Supplementary note: sequential substitutions in a three-helix minibinder against a uracil-DNA glycosylase-like protein

The target is a uracil-DNA glycosylase-like domain-containing protein from Empedobacter, and the binder is a 75-residue minibinder.

Target sequence: MIKEIILQYIEQLNELESTNFKIVINKDWENIDDDIEIIYCGDNPGKTEKAENRYFVGKAGSELDFFIKVNNRRLNVTKSIFFNKTPCYSIKTKDITKAKDLNQVVHKSIELTIDCLAKIFEYKQIPIFIFGADESSYIVKSFKDIINKSEYSKLKANLMILNHPSYNSLFAAFGKVIISKFEQDQEIHINYNELIEKSKKNW

Starting binder sequence: SETPAEQAIRARLMGRVTKELYRLIIDEGLPVETAMDRARQSVIQGLGIRPGSLEYRMVMELVPRVARALAKMRQ

Co-folded model of the target and the binder:
């Protein structure tokens, strides 16, 4: 069922018209079944992701790798699936967020992504983590505008929205907590639930 | 105490310092004093922080505080 939902999503993406962008499909989706346990969603594919047809590869920051490792352990899950808010990669412009002539197509692709996530969540209520909350980005703003529609209220209530890890925000929160505990002569227990809640954004 | 701008600077440096020290102390298991020296060099050089700056003083403050907490966790 989850693979069927994703295959429908891929079919819808392939119907988008353009000579100026590429749809970067995550090759790992070919081997997904119903035993996936967690979803991680970034903003958009980069150069390496386009070249390899995989998400969350290349120069992913150590904070993103660190978060995923810690979060999977705390949730006792192993099988992750990776999405981006948009699968669009601009051919003409290095930065899809600056390819204004593509805004309508990018917006439509984000609608399709959210619809896919909503269908997966309705079938199996697994955790969904959204990286990237800076609304100055057209991609993030468009995602937020769409997820705030009433038809997605159940999905939205269950998203964990976090800043993009390139700002080292999780390490900053972690460092602050361990210093506080140590200097107050308290046992340094890392409550990862609390740490992640302090990093959460409310949309 | 600190202005909002200074708090933002401290938060940015905290993240960078903690990331580097976690790698050196927890992942690589280096002696704490060695990890502190390397983290100071890495953060100061990597961000182009000048001696005598506010950022320099913050790094010098944060490195030992984070390192000692990590060393305690490692025990």
């Amino acid at each position: 069922m989850i693979k069927e939902i994703i295959l429908q999503y891929i079919e819808q993406l392939n119907e988008l018209e353009s000579t100026n962008f590429k749809i970067v499909i995550n090759k790992d989706w070919e081997n997904i079944d119903d035993d996936i346990e967690i979803i991680y969603c970034g903003d958009n594919p980069g150069k390496t992701e386009k070249a390899e047809n995989r998400y969350f590869v290349g120069k992913a920051g150590s904070e993103l790798d660190f978060f995923i490792k810690v979060n999977n352990r705390r949730l006792n899950v192993t099988k992750s699936i990776f999405f981006n808010k948009t699968p669009c990669y601009s051919i003409k412009t290095k930065d899809i967020t600056k390819a204004k002539d593509l805004n309508q197509v990018v917006h439509k692709s984000i609608e399709l992504t959210i619809d896919c996530l909503a269908k997966i969540f309705e079938y199996k209520q697994i955790p969904i983590f959204i990286f990237g909350a800076d609304e100055s980005s057209y991609i993030v703003k468009s995602f937020k505008d769409i997820i705030n529609k009433s038809e997605y209220s159940k999905l939205k209530a269950n998203l964990m929205i976090l800043n993009h890890p390139s700002y080292n925000s999780l390490f900053a929160a972690f460092g602050k907590v361990i210093i506080s505990k140590f200097e107050q002569d308290q046992e340094i227990h890392i409550n990862y639930n609390e740490l992640i809640e302090k990093s959460k954004k409310n949309w | 105490s600190e202005t909002p701008a200074e708090q933002a600077i401290r938060a940015r440096l905290m993240g960078r310092v903690t990331k580097e020290l976690y790698r050196l102390i927890i992942d690589e298991g280096l002696p704490v004093e060695t990890a502190m020296d390397r983290a100071r060099q890495s953060v100061i050089q990597g961000l182009g922080i000048r001696p005598g700056s506010l950022e320099y003083r913050m790094v010098m403050e944060l490195v030992p505080r984070v390192a000692r907490a990590l060393a305690k966790m490692r025990q």

The site on the target is largely nonpolar. Phe66, Phe171, Phe174, Ile178, Ile179, Phe182, Ile188, Ile190, Tyr192 and Leu195 supply most of its surface, and charged residues, among them Glu63, Lys69, Arg73 and Glu183, are interspersed. The binder meets it with its first and third helices and the loop at its C-terminal end. In the starting design, Met14, Thr18, Lys19 and Tyr22 of helix 1 lie against the target's Phe171 to Ile179 stretch and Phe66. From helix 3, Arg65 forms a salt bridge with Glu183, while Val66, Arg68, Ala69, Leu70 and Lys72 cover Ile178, Ile179, Phe182 and Ile188. Each candidate below is compared with the parent, the best design up to that point. Structures and changes in binding are all computed here; none has been measured.

What happens to predicted binding with arginine 16 to glutamate, lysine 19 to glutamate and arginine 68 to lysine is that it stays put, and the parent is kept. On helix 1, Arg16 only grazes the target's Asn168, whereas Glu16 hydrogen-bonds to it. Residue 19 stays against Phe171 and residue 68 against Phe182. Asn168 is polar but uncharged, which may be why it accepts either charge nearby.

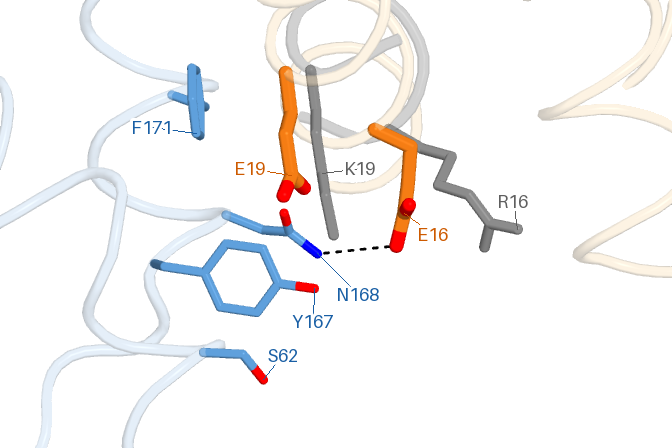
Close-up of lysine 19 to glutamate and arginine 16 to glutamate (old side chains gray, new ones orange) beside target residues Ser62, Tyr167, Asn168 and Phe171 (blue). In every panel, a dashed line is a polar contact in that particular model; some don't hold up in repeat predictions, and the text doesn't count them.

Binding is evaluated for valine 66 to tyrosine, arginine 68 to glutamate and leucine 70 to phenylalanine, which together hurt it badly by prediction. The parent stands. All three positions are on helix 3, where Val66 touches the target's Ile179, Arg68 touches Phe182 and Leu70 touches Ile178. The model finds no dependable placement for the new side chains. Two larger aromatic rings and a reversed charge may be more than this closely packed face accepts, but the three effects are not separated.

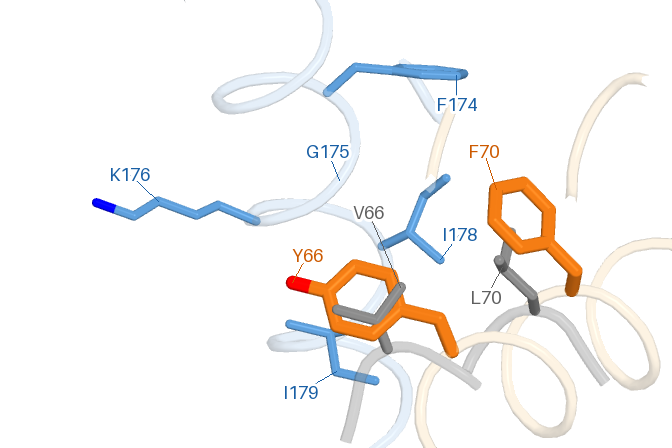
Close-up of valine 66 to tyrosine and leucine 70 to phenylalanine, with target residues Phe174, Gly175, Lys176, Ile178 and Ile179.

As for methionine 14 to leucine, arginine 65 to tyrosine and alanine 69 to tryptophan, the binder ends up binding far worse in the prediction, and the parent is unchanged. Met14 sits on helix 1 against Ala172, Gly175 and Ile179; Arg65, on helix 3, touches Ile179 and pairs with Glu183; Ala69 fits between Ile178 and Phe182. The modelled complex is too uncertain to show what replaces these contacts. Tryptophan is far bulkier than alanine, so crowding at position 69 is one possible cause.

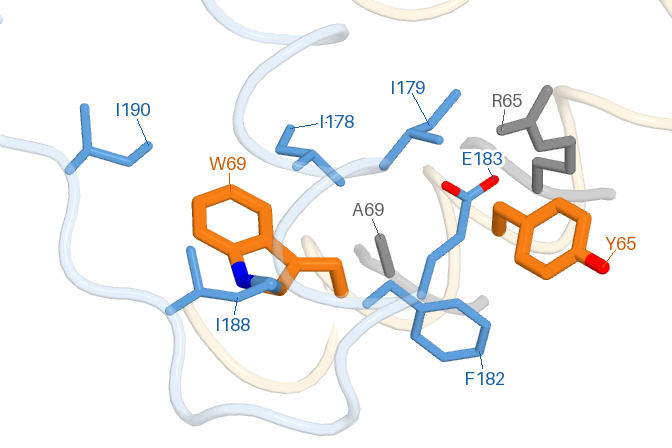
Close-up of alanine 69 to tryptophan and arginine 65 to tyrosine, with target residues Ile178, Ile179, Phe182, Glu183, Ile188 and Ile190.

What happens to predicted binding with lysine 19 to leucine, tyrosine 22 to leucine and lysine 72 to isoleucine is that it goes up, and all three substitutions are carried into a new parent. Lys19 touches only Phe171, while Leu19 reaches Glu63, Phe66 and Phe171. Residue 22 trades Phe66 and Phe174 for Phe171 and Tyr192. Ile72 keeps Phe182 but gives up Ile188, and Met73 loses Phe174. Nearby, Arg23 and Asp27 now reach Phe66, and Asp27 forms a salt bridge with Arg73. Replacing two lysines with nonpolar side chains plausibly suits this greasy surface, though the share of each substitution is unknown.

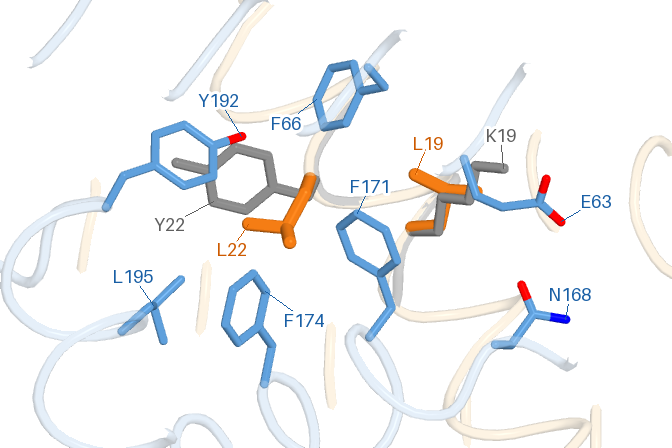
Close-up of tyrosine 22 to leucine and lysine 19 to leucine, the old binder laid onto the new pose, with target residues Glu63, Phe66, Asn168, Phe171, Phe174, Tyr192 and Leu195.

Binding is evaluated for aspartate 27 to asparagine and arginine 65 to histidine, which hurt it badly by prediction; the parent remains. In the parent, Asp27 near the end of helix 1 pairs with Lys69 and Arg73 of the target. Asn27 still touches Phe66 and gains contact and a hydrogen bond with Tyr192, but it has no charge to offer. His65 keeps Ile179 and loses the salt bridge with Glu183, and Arg68 comes away from Phe182. Losing charge pairs is a likely contributor, with the two positions unresolved.

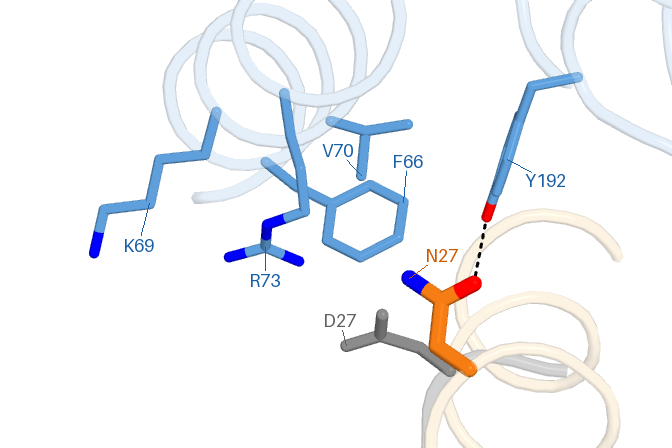
Close-up of aspartate 27 to asparagine, with target residues Phe66, Lys69, Val70, Arg73 and Tyr192.

As for leucine 22 to glycine and isoleucine 72 to valine, the binder ends up binding far worse by prediction, so neither is kept. Leu22 covers the target's Phe171 and Tyr192 from helix 1, and Ile72 rests on Phe182 from helix 3. The variant has no reliable modelled position. Glycine has no side chain with which to cover the aromatic pair, which probably matters, although valine 72 arrives in the same candidate.

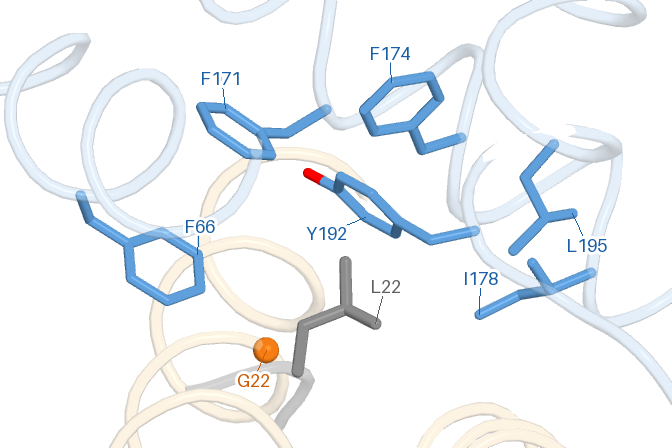
Close-up of leucine 22 to glycine, with target residues Phe66, Phe171, Phe174, Ile178, Tyr192 and Leu195.

What happens to predicted binding with glycine 15 to phenylalanine, alanine 69 to glycine and glutamine 75 to threonine is that it goes down sharply, and the parent holds. Gly15, on helix 1, lies close to Asn168, Phe171 and Ala172 without firm contact; Ala69 touches Phe182; Gln75 only brushes His189. No trustworthy arrangement is predicted for the replacements. A large phenylalanine may not fit where glycine leaves so little space, but glycine 69 could also contribute.

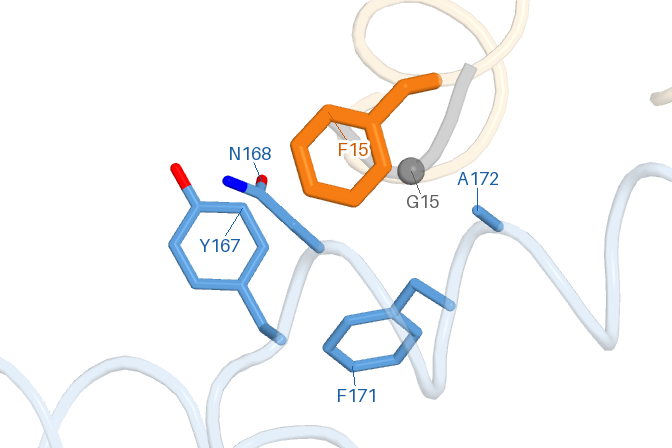
Close-up of glycine 15 to phenylalanine, with target residues Tyr167, Asn168, Phe171 and Ala172.

Binding is evaluated for glycine 15 to alanine and leucine 22 to phenylalanine, which hurt it by prediction, and the parent is retained. Ala15 settles on Ala172. Phe22 keeps Phe171 and Tyr192 and adds Phe66 and Leu195, while Met73 in the terminal loop exchanges Ile190 for Asn191 and Leu195. The contacts do not explain the loss, since they mostly increase.

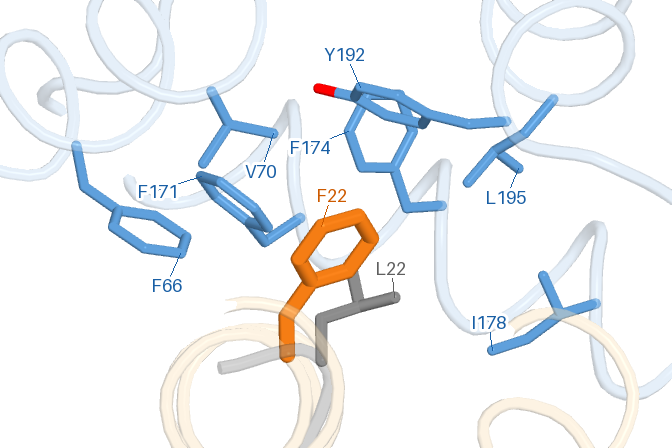
Close-up of leucine 22 to phenylalanine in the candidate with alanine 15, with target residues Phe66, Val70, Phe171, Phe174, Ile178, Tyr192 and Leu195.

As for methionine 14 to tyrosine and leucine 22 to phenylalanine, the binder ends up binding far worse in the prediction, and the parent is not replaced. Met14 covers Ala172, Gly175 and Ile179, but Tyr14 turns to Lys176 instead. Phe22 again gains Phe66 and Leu195. Ile72 picks up His189, Met73 picks up Tyr192 and Leu195, and Thr18 loses Phe174. Giving up the nonpolar contacts of Met14 is a reasonable suspect, though phenylalanine 22 is present too.

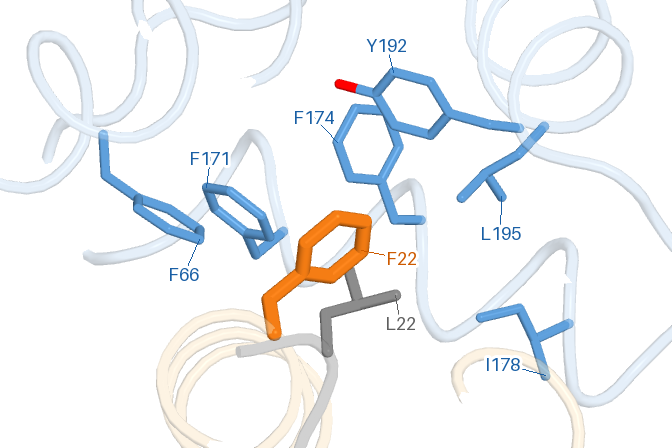
Close-up of leucine 22 to phenylalanine in the candidate with tyrosine 14, with target residues Phe66, Phe171, Phe174, Ile178, Tyr192 and Leu195.

What happens to predicted binding with alanine 69 to phenylalanine and isoleucine 72 to valine is that it drops a long way; the parent continues. Both residues sit on helix 3 and touch Phe182 in the parent. Phe69 contacts Ile178 instead, and Val72, which is smaller than isoleucine, holds no steady contact with the target. The candidate therefore loses both holds on Phe182, a likely reason for the fall.

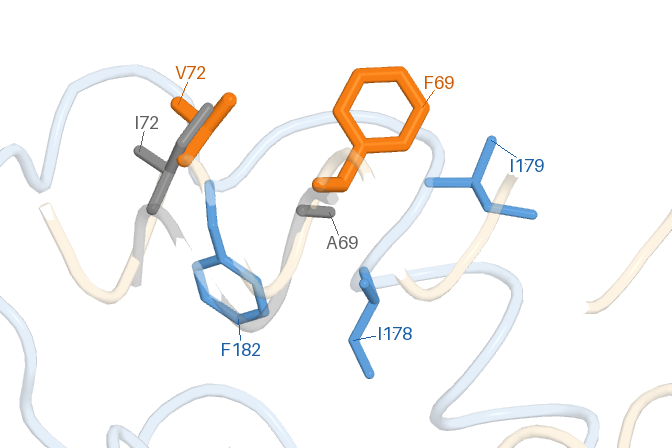
Close-up of alanine 69 to phenylalanine and isoleucine 72 to valine, with target residues Ile178, Ile179 and Phe182.

Binding is evaluated for leucine 19 to phenylalanine, arginine 65 to proline and methionine 73 to leucine, which neither help nor hurt it by prediction, and the parent is kept. Phe19 retains Glu63, Phe66 and Phe171 and adds Ser62. Pro65 barely meets Ile179 and cannot pair with Glu183. Leu73 holds Ile190, gains Asn191 and leaves Ile178 and Ile188. Phenylalanine is nonpolar like leucine, which may be why position 19 accepts it. Losing the Arg65 salt bridge is evidently not always costly, unless another substitution compensates.

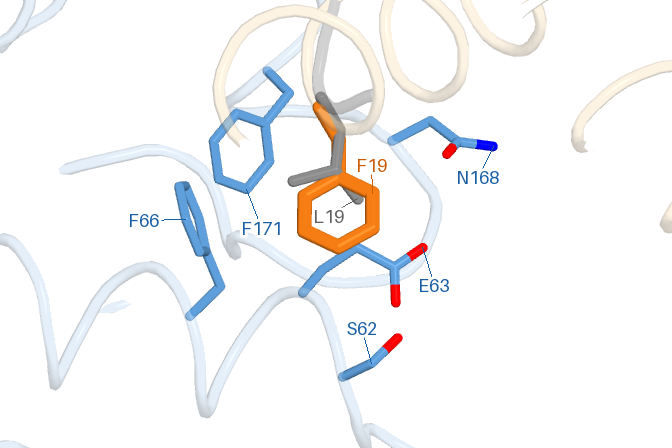
Close-up of leucine 19 to phenylalanine, with target residues Ser62, Glu63, Phe66, Asn168 and Phe171.

As for leucine 19 to glycine, isoleucine 26 to arginine and arginine 65 to isoleucine, the binder ends up binding far worse by prediction, and the parent stays. Leu19 spans Glu63, Phe66 and Phe171, Ile26 touches Tyr192 lower on helix 1, and Arg65 pairs with Glu183. The prediction cannot place the altered residues with confidence. Removing the whole side chain at position 19 probably uncovers nonpolar surface, but it is only one of three changes.

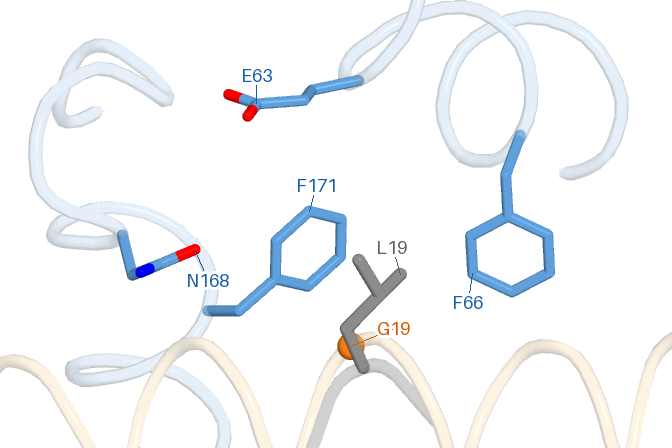
Close-up of leucine 19 to glycine, with target residues Glu63, Phe66, Asn168 and Phe171.

What happens to predicted binding with glycine 15 to histidine and methionine 73 to phenylalanine is that it goes up by a large margin, and both substitutions enter the new parent. His15 packs against Asn168, Phe171 and Ala172, and its side chain hydrogen-bonds to Glu63 and to the backbone of Pro165, Ser169 and Phe171. Phe73 exchanges Ile178 and Ile188 for Asn191, Tyr192 and Leu195 while keeping Ile190. Arg12 now meets Asn168, Leu22 meets Phe66, and Ala69 meets Ile179. Histidine brings polar groups to a polar pocket and phenylalanine brings an aromatic ring to a nonpolar one, a plausible joint cause.

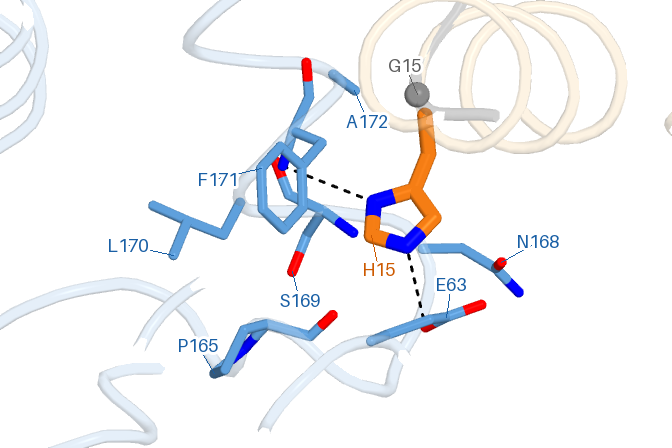
Close-up of glycine 15 to histidine, with target residues Glu63, Pro165, Asn168, Ser169, Leu170, Phe171 and Ala172.

Binding is evaluated for arginine 12 to lysine and arginine 65 to aspartate, which hurt it badly by prediction; the parent is unchanged. Arg12 contacts Asn168 from the start of helix 1, and Arg65 forms its salt bridge with Glu183. The variant's own pose is not dependable. Lysine preserves the charge at position 12, whereas aspartate 65 would set a negative charge near Glu183, so repulsion there is a fair inference.

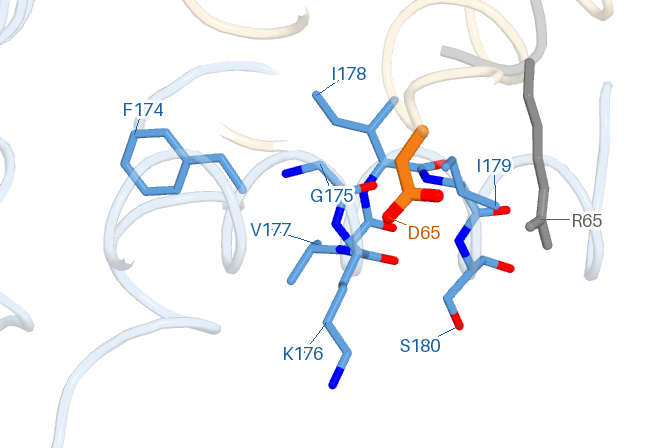
Close-up of arginine 65 to aspartate, the variant laid onto the earlier design's pose, with target residues Phe174, Gly175, Lys176, Val177, Ile178, Ile179 and Ser180.

As for methionine 14 to tryptophan and leucine 22 to lysine, the binder ends up binding far worse in the prediction, and the parent persists. Met14 covers Ala172, Gly175 and Ile179, and Leu22 lies among Phe66, Phe171 and Tyr192. Neither new side chain is placed convincingly. A charged lysine is poorly matched to that aromatic cluster, and tryptophan may be too large for its neighbors; the candidate does not tell the two apart.

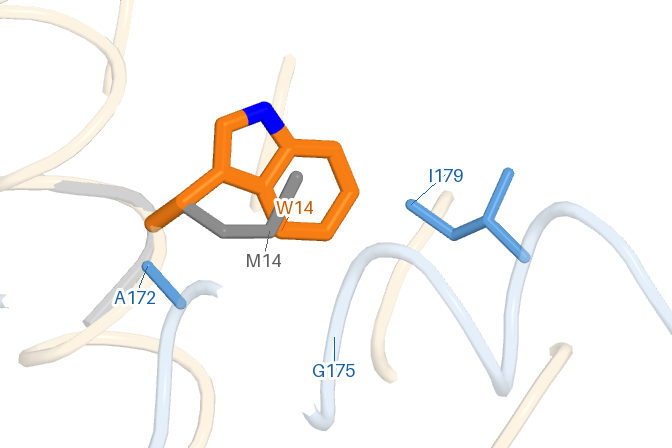
Close-up of methionine 14 to tryptophan, the variant laid onto the earlier design's pose, with target residues Ala172, Gly175 and Ile179.

What happens to predicted binding with leucine 19 to isoleucine, arginine 23 to leucine and isoleucine 26 to proline is that it falls steeply, and none of the three is adopted. Leu19 touches Glu63, Phe66 and Phe171, Arg23 touches Phe66, and Ile26 barely reaches Tyr192. The modelled interface is not reliable enough to trace new contacts. Proline is generally unfavorable inside a helix, so position 26 may disturb helix 1 itself.

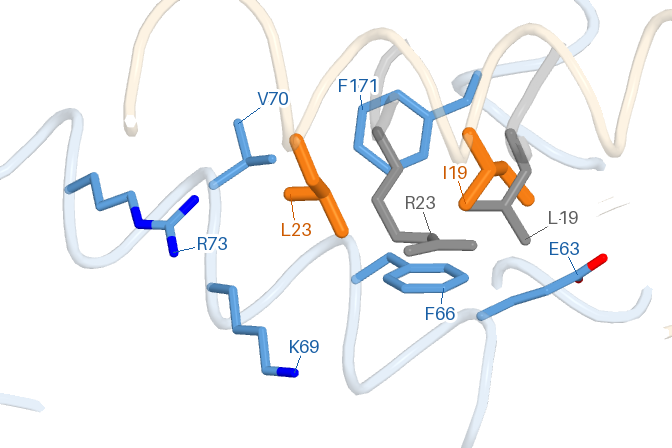
Close-up of leucine 19 to isoleucine and arginine 23 to leucine, with target residues Glu63, Phe66, Lys69, Val70, Arg73 and Phe171.

Binding is evaluated for arginine 16 to tyrosine, leucine 19 to asparagine and leucine 70 to tyrosine, which hurt it badly by prediction, and the parent remains. Arg16 sits loosely near Glu63 and Asn168, Leu19 covers Glu63, Phe66 and Phe171, and Leu70 touches Ile178. The replacements have no settled predicted position. Asparagine puts a polar group where leucine meets two phenylalanines, a probable part of the cost.

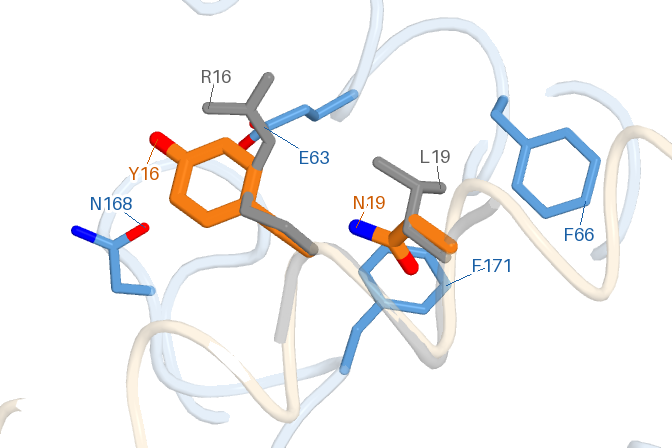
Close-up of leucine 19 to asparagine and arginine 16 to tyrosine, the variant laid onto the earlier design's pose, with target residues Glu63, Phe66, Asn168 and Phe171.

As for leucine 19 to valine, leucine 22 to phenylalanine and phenylalanine 73 to leucine, the binder ends up binding far worse by prediction, and the parent is kept. Leu19 and Leu22 share Phe66 and Phe171, and Phe73 lies against Ile190, Asn191, Tyr192 and Leu195. All three replacements are nonpolar, so polarity does not account for the result, and without a dependable pose the contacts do not explain it.

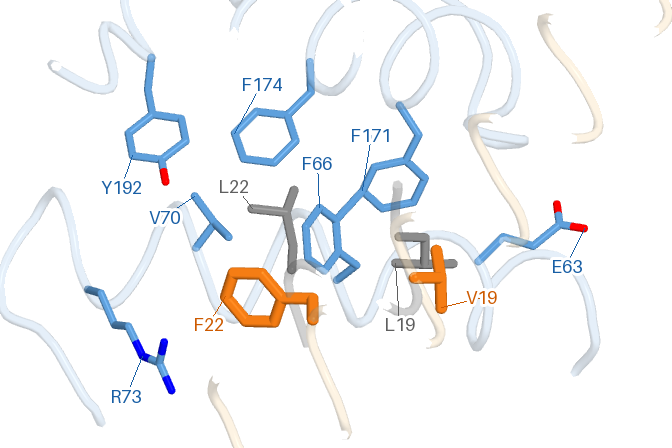
Close-up of leucine 22 to phenylalanine and leucine 19 to valine, with target residues Glu63, Phe66, Val70, Arg73, Phe171, Phe174 and Tyr192.

The best design overall is therefore the parent carrying histidine 15, leucine 19, leucine 22, isoleucine 72 and phenylalanine 73. It is predicted to bind far better than the starting design, with a confidently modelled interface.

Final binder sequence: SETPAEQAIRARLMHRVTLELLRLIIDEGLPVETAMDRARQSVIQGLGIRPGSLEYRMVMELVPRVARALAIFRQ

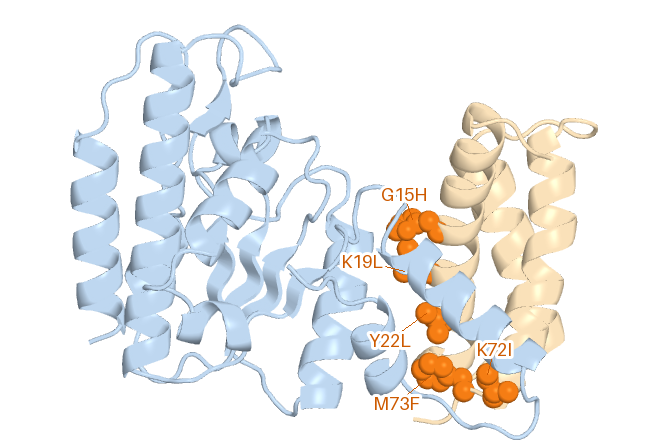
The whole final complex, with the target pale blue, the binder pale orange and the side chains that differ from the starting design shown as orange spheres.

Taken together, the predictions favor a binder that covers this target's nonpolar surface with closely fitted side chains and places polar groups only where they find partners. On helix 1, they favor leucine at positions 19 and 22, against Phe66, Phe171 and Tyr192. Phenylalanine is tolerated at 19 in one combination, but at 22 it appears only in candidates that lose. Methionine suits position 14, beside Ala172, Gly175 and Ile179; leucine, tyrosine and tryptophan there all occur in much weaker candidates. Position 15 favors histidine, which can hydrogen-bond near Glu63 and Asn168, over glycine, alanine or phenylalanine. Aspartate 27 is worth keeping opposite Lys69 and Arg73.

On helix 3, a small alanine at position 69 and isoleucine at 72 fit around Phe182, and the larger or smaller replacements tried there accompany losses. Arginine 65 pairs with Glu183; proline is tolerated once, but aspartate is best avoided. In the terminal loop, phenylalanine 73 suits Ile190, Tyr192 and Leu195. What to avoid is charge or polarity against the phenylalanines, missing side chains at positions 19 and 22, and added bulk at 14 and 69. Most of these substitutions were tested in groups, so the lessons for single positions remain tentative.